The target is 5-carboxymethyl-2-hydroxymuconate Delta-isomerase from Burkholderiaceae, or possibly one domain of it. The site lies mostly on helices, with neighbouring loops completing the surface.

Target sequence: MPHLVIAYAQAIESEVNIAHLVDAVHQGAVDSGLFPDGYDIKTRALAYQHVRMGDTQDTFIHVTVRLLSGRNDEQKSKLTLGIVQHIRALAPRVSCVTAEAVDMNRAAYSKDVVHN

Starting binder, a minibinder of 81 residues: SELKEALDNLVIILNSADNKKYSKEQMLAEFDKFAEALKKNHPDKADEYIKKMRDAIEEAMKKGSLFSAHYHLVIGLRKLA

The site spans two stretches of the target, Ser14 to Asp31 and Gln85 to Arg93. Nothing here has been assayed: structures and binding effects alike are predictions. Each variant is built on the best design so far, called the reference. Edited residues always belong to the binder, and the residues they touch to the target.

Asn15Leu/His72Leu replaces an asparagine resting on Leu90 and a histidine hydrogen-bonded to Asp31. What is the predicted effect on binding? Decline. The variant has no reliable pose, so its contacts are unknown, but leucine cannot supply the histidine's hydrogen bond.

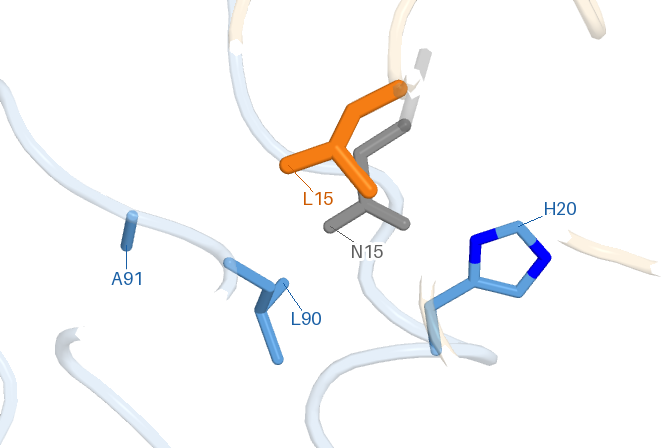
Asn15Leu, overlaid on the earlier pose near His20, Leu90 and Ala91, with the old side chain gray, the new one orange and target residues blue. Dashes in these pictures mark polar contacts in a single prediction; the text counts only contacts that most of the models share.

Asp8Tyr/His72Asn changes that histidine and an aspartate lying against Pro92. Is binding predicted to be weaker or stronger than the reference's? Much weaker, most likely. Again the pose is uncertain. Tyrosine may be too bulky, or asparagine too short to reach Asp31.

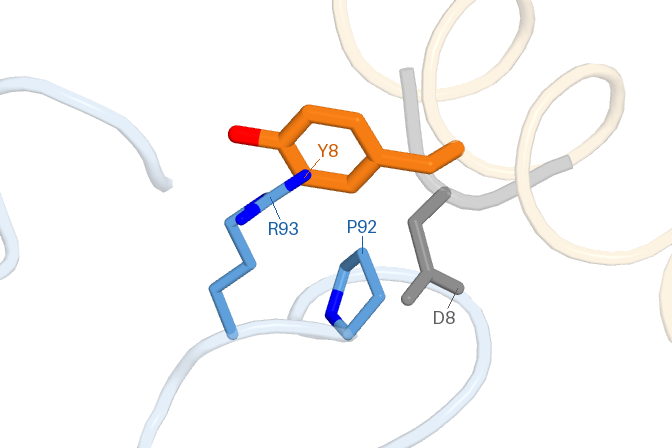
Asp8Tyr beside the target's Pro92 and Arg93.

Val11 touches Leu90 and Pro92, while Ile12 touches Pro92 and Arg93. Is Val11Leu/Ile12Asp expected to hold on as well as before? No, far less well. No convincing pose emerges, perhaps because a reshaped side chain and a new charge disrupt the greasy patch around Pro92.

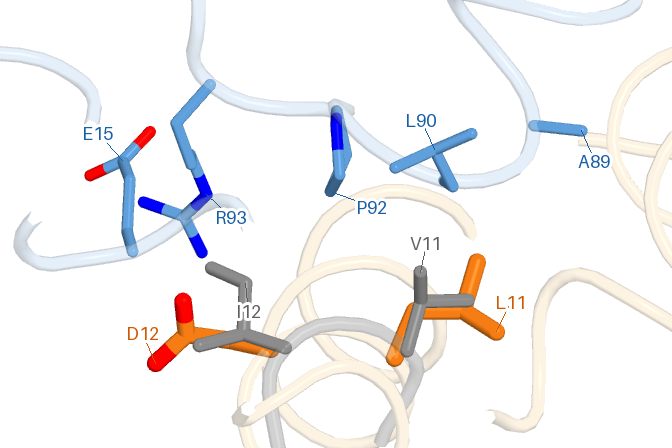
Val11Leu and Ile12Asp, overlaid on the earlier pose near Leu90, Pro92 and Arg93.

Ile12Trp/Tyr71Val enlarges that isoleucine and shrinks a tyrosine that lies on Ala24, Gln27 and His86, hydrogen-bonding to Ala24's backbone. What change in binding is predicted? Essentially none. Trp12 meets Glu15 and Arg93, and Val71 keeps only His86. Either both edits are tolerated or their effects cancel.

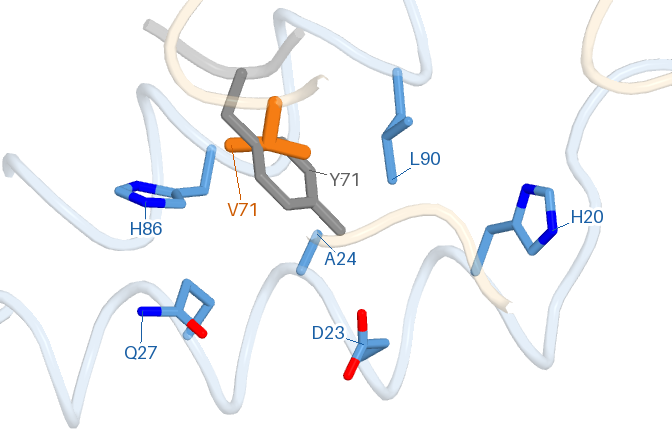
Tyr71Val near the target's Ala24, Gln27 and His86.

Glu5 forms a salt bridge with Arg93, and Arg78 leans on Arg88 despite their shared charge. Would Glu5Lys/Arg78Ser be modelled as weaker or stronger? Far weaker. The pose is unreliable, but lysine would plausibly repel Arg93, and serine offers little packing surface.

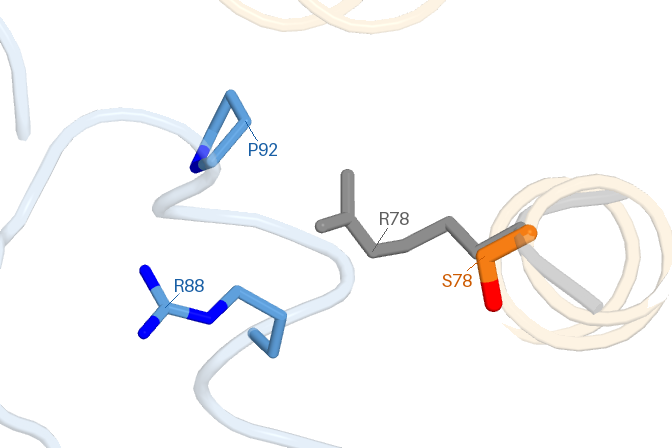
Arg78Ser, overlaid on the earlier pose near Arg88 and Pro92.

Ala60Tyr/Tyr71Val alters an alanine with no lasting target contact and again removes the tyrosine from Ala24, Gln27 and His86. Does the predicted grip hold up? Yes, and it is far better, so this becomes the reference. Val71 touches His86, and the binder's Phe67 now reaches Leu90. Tyr60 makes no consistent contact, so the contacts leave much unexplained. The smaller valine may let the helix settle closer, though neither edit is tested alone.

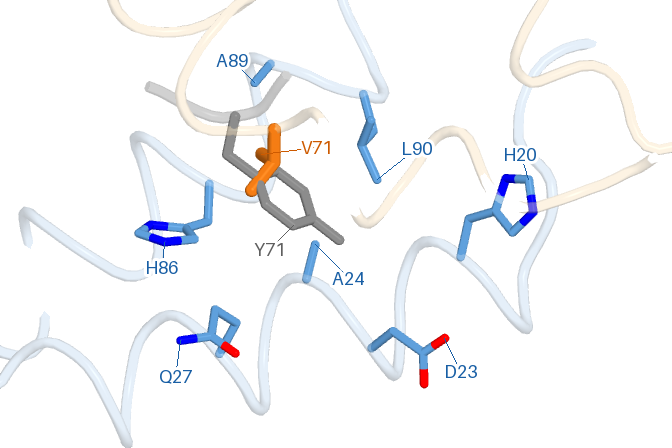
Tyr71Val among the target's Ala24, Gln27, His86 and Leu90.

In this reference, Ile12 touches Glu15, Pro92 and Arg93, and Phe67 covers Leu90. What is the predicted consequence of Ile12Glu/Phe67Ser? A steep decline. Glu12 forms a salt bridge with Arg93, but Ser67 loses contact, and the binder's Ser68 leaves His20. The new charge pair apparently cannot repay the loss of two hydrophobic side chains.

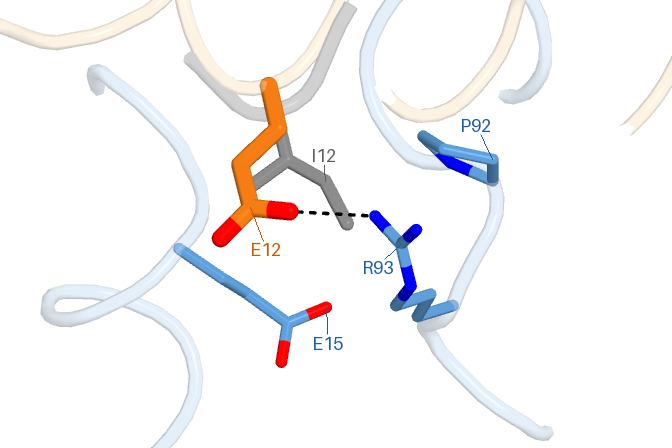
Ile12Glu beside the target's Glu15, Pro92 and Arg93.

Asn9 hydrogen-bonds to Arg93, while Ser16 only grazes Ser14 and Asn17. Should Asn9Asp/Ser16Asn bind more weakly or more strongly? More strongly, by prediction, and both edits join the reference. Asp9 makes a salt bridge with Arg93, and Asn16 hydrogen-bonds to Ser14's backbone. The binder's Asn15 trades its bonds with Asn17 and His20 for one to Glu15's backbone, while Phe67 leaves Leu90. Adding a charge pair without removing a hydrophobic side chain may help, as may the longer reach at position 16.

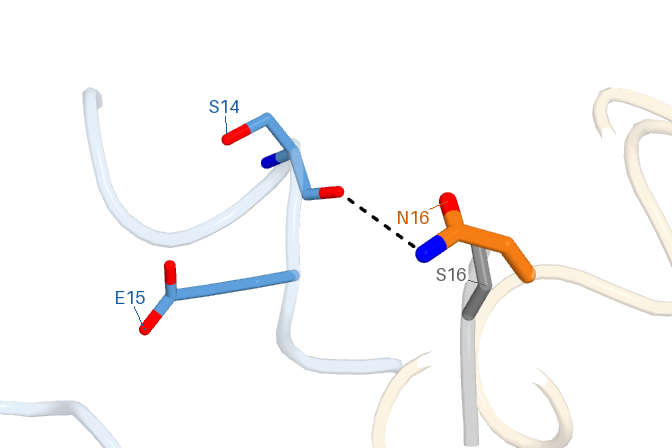
Ser16Asn beside the target's Ser14 and Glu15.

Ala69 skims Asp23, and Arg78 now lies along Arg88 and Ala89. Is Ala69Gly/Arg78Tyr expected to hold on equally well? No, much less well. Gly69 loses contact and Tyr78 keeps only Ala89. Glycine may loosen the helix, and a rigid ring may follow Arg88 less easily than a flexible arginine.

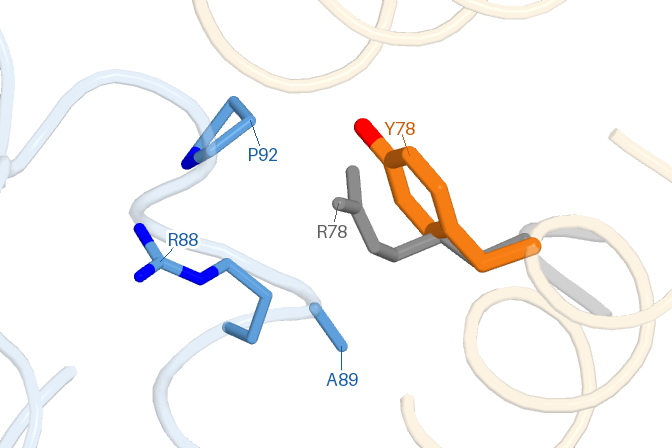
Arg78Tyr near the target's Arg88, Ala89 and Pro92.

Val74Phe/Lys79Asn replaces a valine seated on Ala89 and a lysine brushing Gln85. What is the forecast for binding? Decline. Phe74 hardly meets Ala89, Asn79 makes no lasting contact, and the binder's Arg78 loses Ala89 too. The ring is probably too large for this spot.

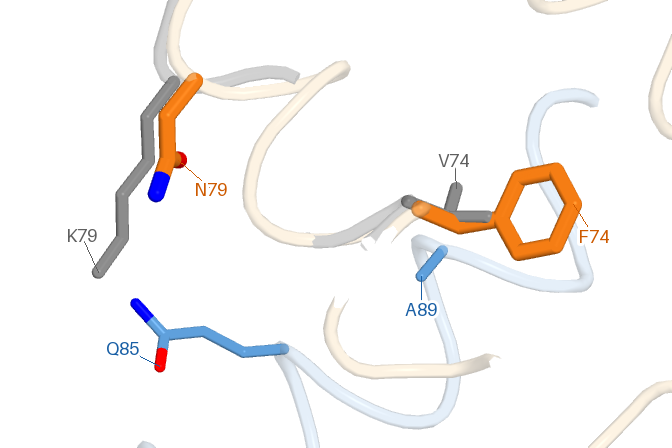
Val74Phe and Lys79Asn near the target's Gln85 and Ala89.

The binder's Asn15 now hydrogen-bonds to the backbones of Glu15 and Leu90 and nestles against Val16 and Asn17. Its Lys21 grazes Ser14. Is Asn15Leu/Lys21Thr predicted to be weaker or stronger? Much weaker. Leu15 rests on Leu90 and bonds to His20 through its own backbone, while Thr21 loses contact. The binder's Tyr60, which touches His20 in the reference, also lets go. Losing the asparagine's side-chain hydrogen bonds is a likely cause.

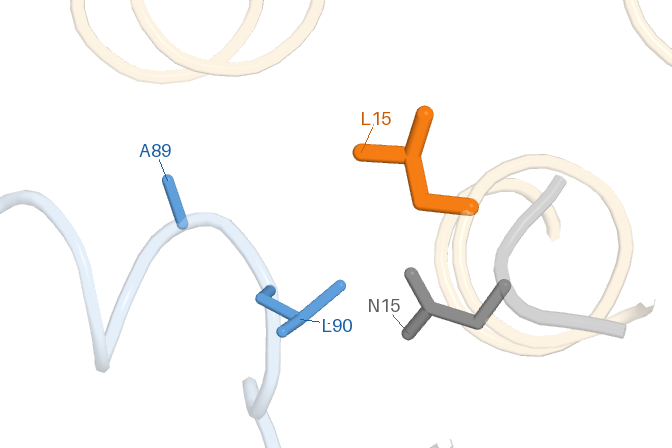
Asn15Leu near Ala89 and Leu90, with the old binder overlaid on the new pose.

Ile12Asn/Asn15Ser changes the same asparagine and the isoleucine covering Pro92 and Arg93. Does the modelled hold survive intact? No, it weakens greatly. Asn12 keeps only Arg93. Ser15 bonds to the backbones of Asn17 and Leu90 but no longer to Glu15. Serine may be too short to span the gap, and asparagine too polar for Pro92.

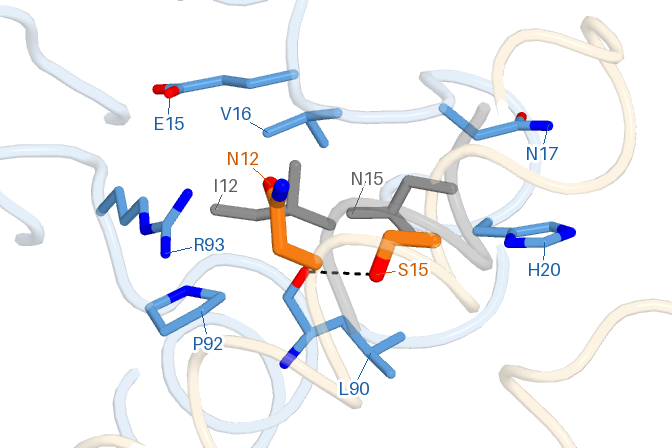
Ile12Asn and Asn15Ser near the target's Glu15, Asn17, Leu90, Pro92 and Arg93.

Val11 sits against Leu90 and Pro92, and Phe67 now hydrogen-bonds to His20 through its own backbone. What effect is predicted for Val11Leu/Phe67Tyr? A large decline. The binder shifts, leaving Leu11 on Pro92 alone and Tyr67 just brushing Gln27. Both side chains grow only a little, which suggests a tight fit around at least one.

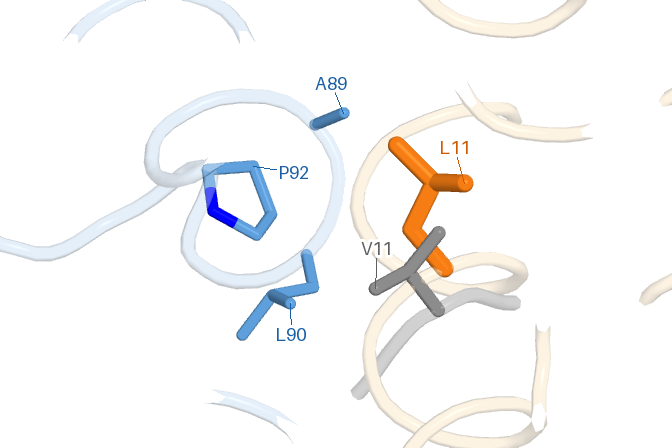
Val11Leu near the target's Ala89, Leu90 and Pro92.

Asp18His/Leu66Thr swaps an aspartate skimming Asn17 and a loop leucine lying on His20 and Asp23. Is the prediction weaker binding or stronger? Probably neither; it is roughly equal, and the reference stays. His18 makes no regular contact and Thr66 retains His20. These positions seem to be forgiving edges of the interface.

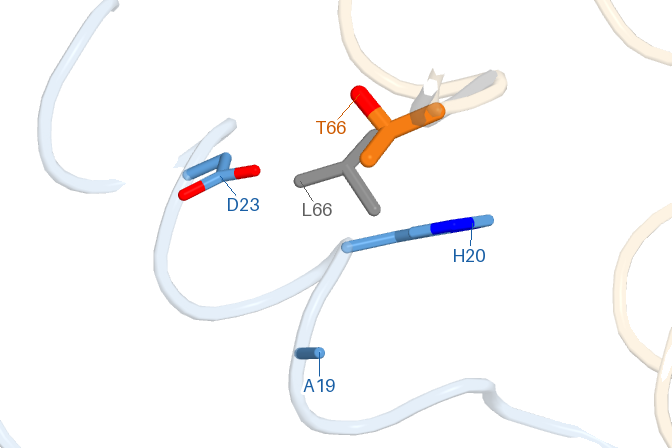
Leu66Thr near the target's Ala19, His20 and Asp23.

Asn15Asp/Lys79Asp puts acids in place of the asparagine linking Glu15 to Leu90 and the lysine near Gln85. Is it expected to hold on as firmly? No, far less firmly. Asp15 bonds to Asn17 and His20 instead, Asp79 loses contact, and the binder's Tyr60 and Leu66 leave His20. Aspartate has asparagine's shape but cannot donate hydrogen bonds to backbone carbonyls, which may explain the rearrangement.

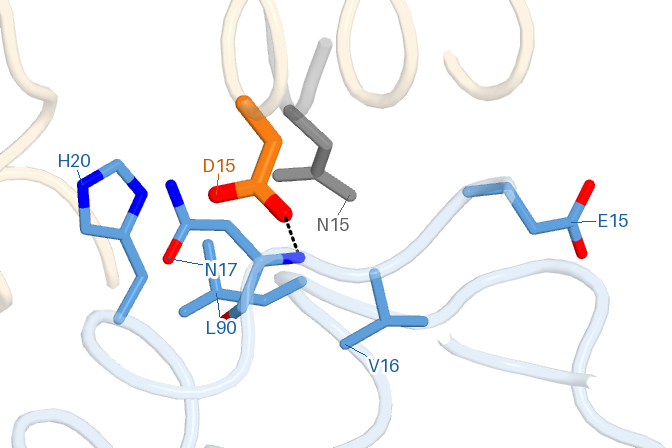
Asn15Asp among the target's Glu15, Asn17, His20 and Leu90.

Val71 now touches His86 and Leu90, while Arg78 lies on Arg88 and Ala89. What does Val71Tyr/Arg78Ser do to predicted binding? It lowers it sharply. Tyr71 recovers its original contacts, Ser78 touches nothing consistently, and the binder's Asn15 loses Glu15, Val16 and Asn17. The bulky ring may displace the binder, or the arginine's packing may be missed.

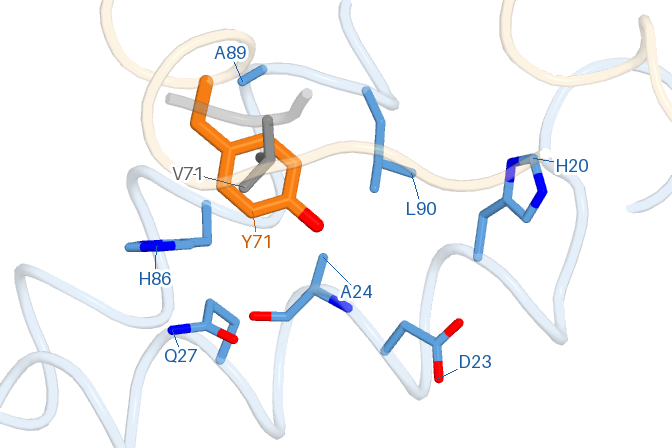
Val71Tyr near the target's Ala24, Gln27, His86 and Leu90.

Glu5 pairs with Arg93, and Ser68 tucks against His20 and Asp23, hydrogen-bonding to the latter. Would Glu5Gln/Ser68Tyr be modelled as weaker or stronger? Much weaker. Neither new residue keeps a stable contact. Glutamine lacks the charge for a salt bridge, and tyrosine probably cannot fit where serine does.

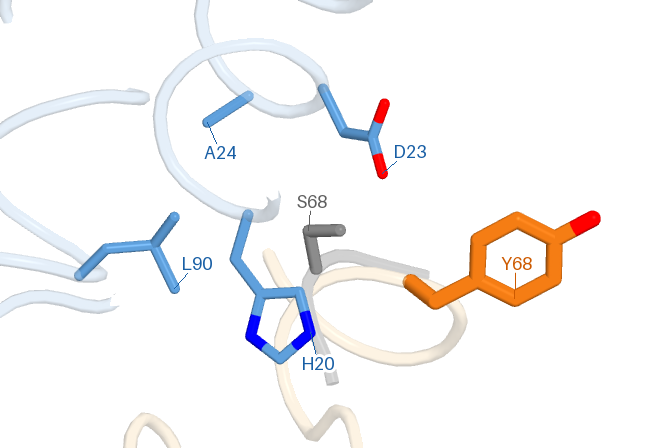
Ser68Tyr near the target's His20, Asp23 and Ala24.

Glu5Asp/Arg78Gly shortens the acid paired with Arg93 and removes the side chain lying on Arg88 and Ala89. Is the predicted hold as good as before? No, it is far poorer. Asp5 scarcely reaches Arg93, and Gly78 makes no lasting contact. Length may matter alongside charge at position 5, and glycine may also destabilize its helix.

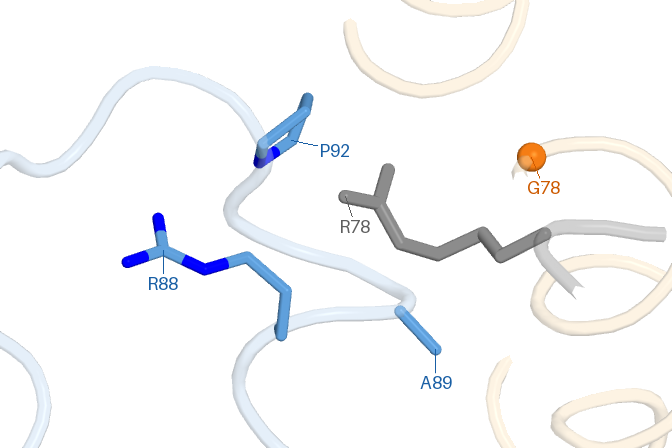
Arg78Gly near the target's Arg88, Ala89 and Pro92.

The best design overall carries Asn9Asp/Ser16Asn/Ala60Tyr/Tyr71Val. It is predicted to bind far better than the start, with a confidently modelled interface.

Final sequence: SELKEALDDLVIILNNADNKKYSKEQMLAEFDKFAEALKKNHPDKADEYIKKMRDAIEEYMKKGSLFSAHVHLVIGLRKLA

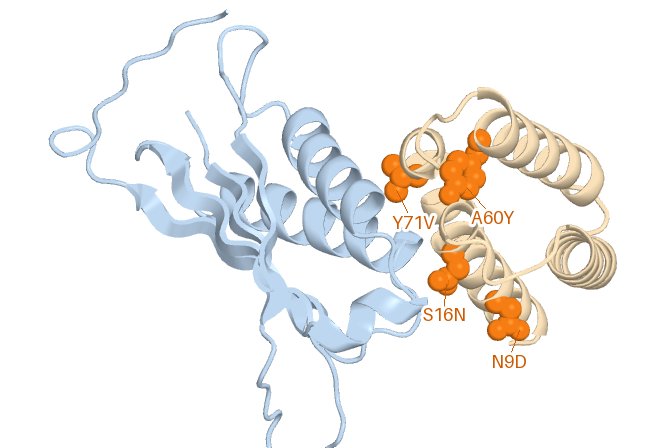
The final complex, with the target pale blue, the binder pale orange and side chains that differ from the start as orange spheres.

So what does this target want? Every edit came paired, so lessons about single positions are inferences. On the binder's first helix, the predictions favor acids facing the target's Arg93: a long glutamate at 5 and an aspartate at 9. Beside them, Val11 and a hydrophobic residue at 12 cover the target's Leu90 and Pro92 patch. Asparagines at binder positions 15 and 16 suit the target's exposed backbone, and every variant replacing Asn15 fares worse.

Elsewhere, the predictions favor binder Tyr60 and Phe67 near the target's His20, a small Ser68 bonded to Asp23, and His72 bonded to Asp31. Compact valines at 71 and 74, together with Ile75, fit the target helix running from Gln85 to Leu90. The binder's Arg78 appears worth keeping despite the like charge nearby, while its positions 18 and 66 look more tolerant.

The predictions argue against polar residues at binder position 12, extra bulk at 11, 68 or 74, glycine in the contact helix, and giving up hydrophobic packing to gain a salt bridge.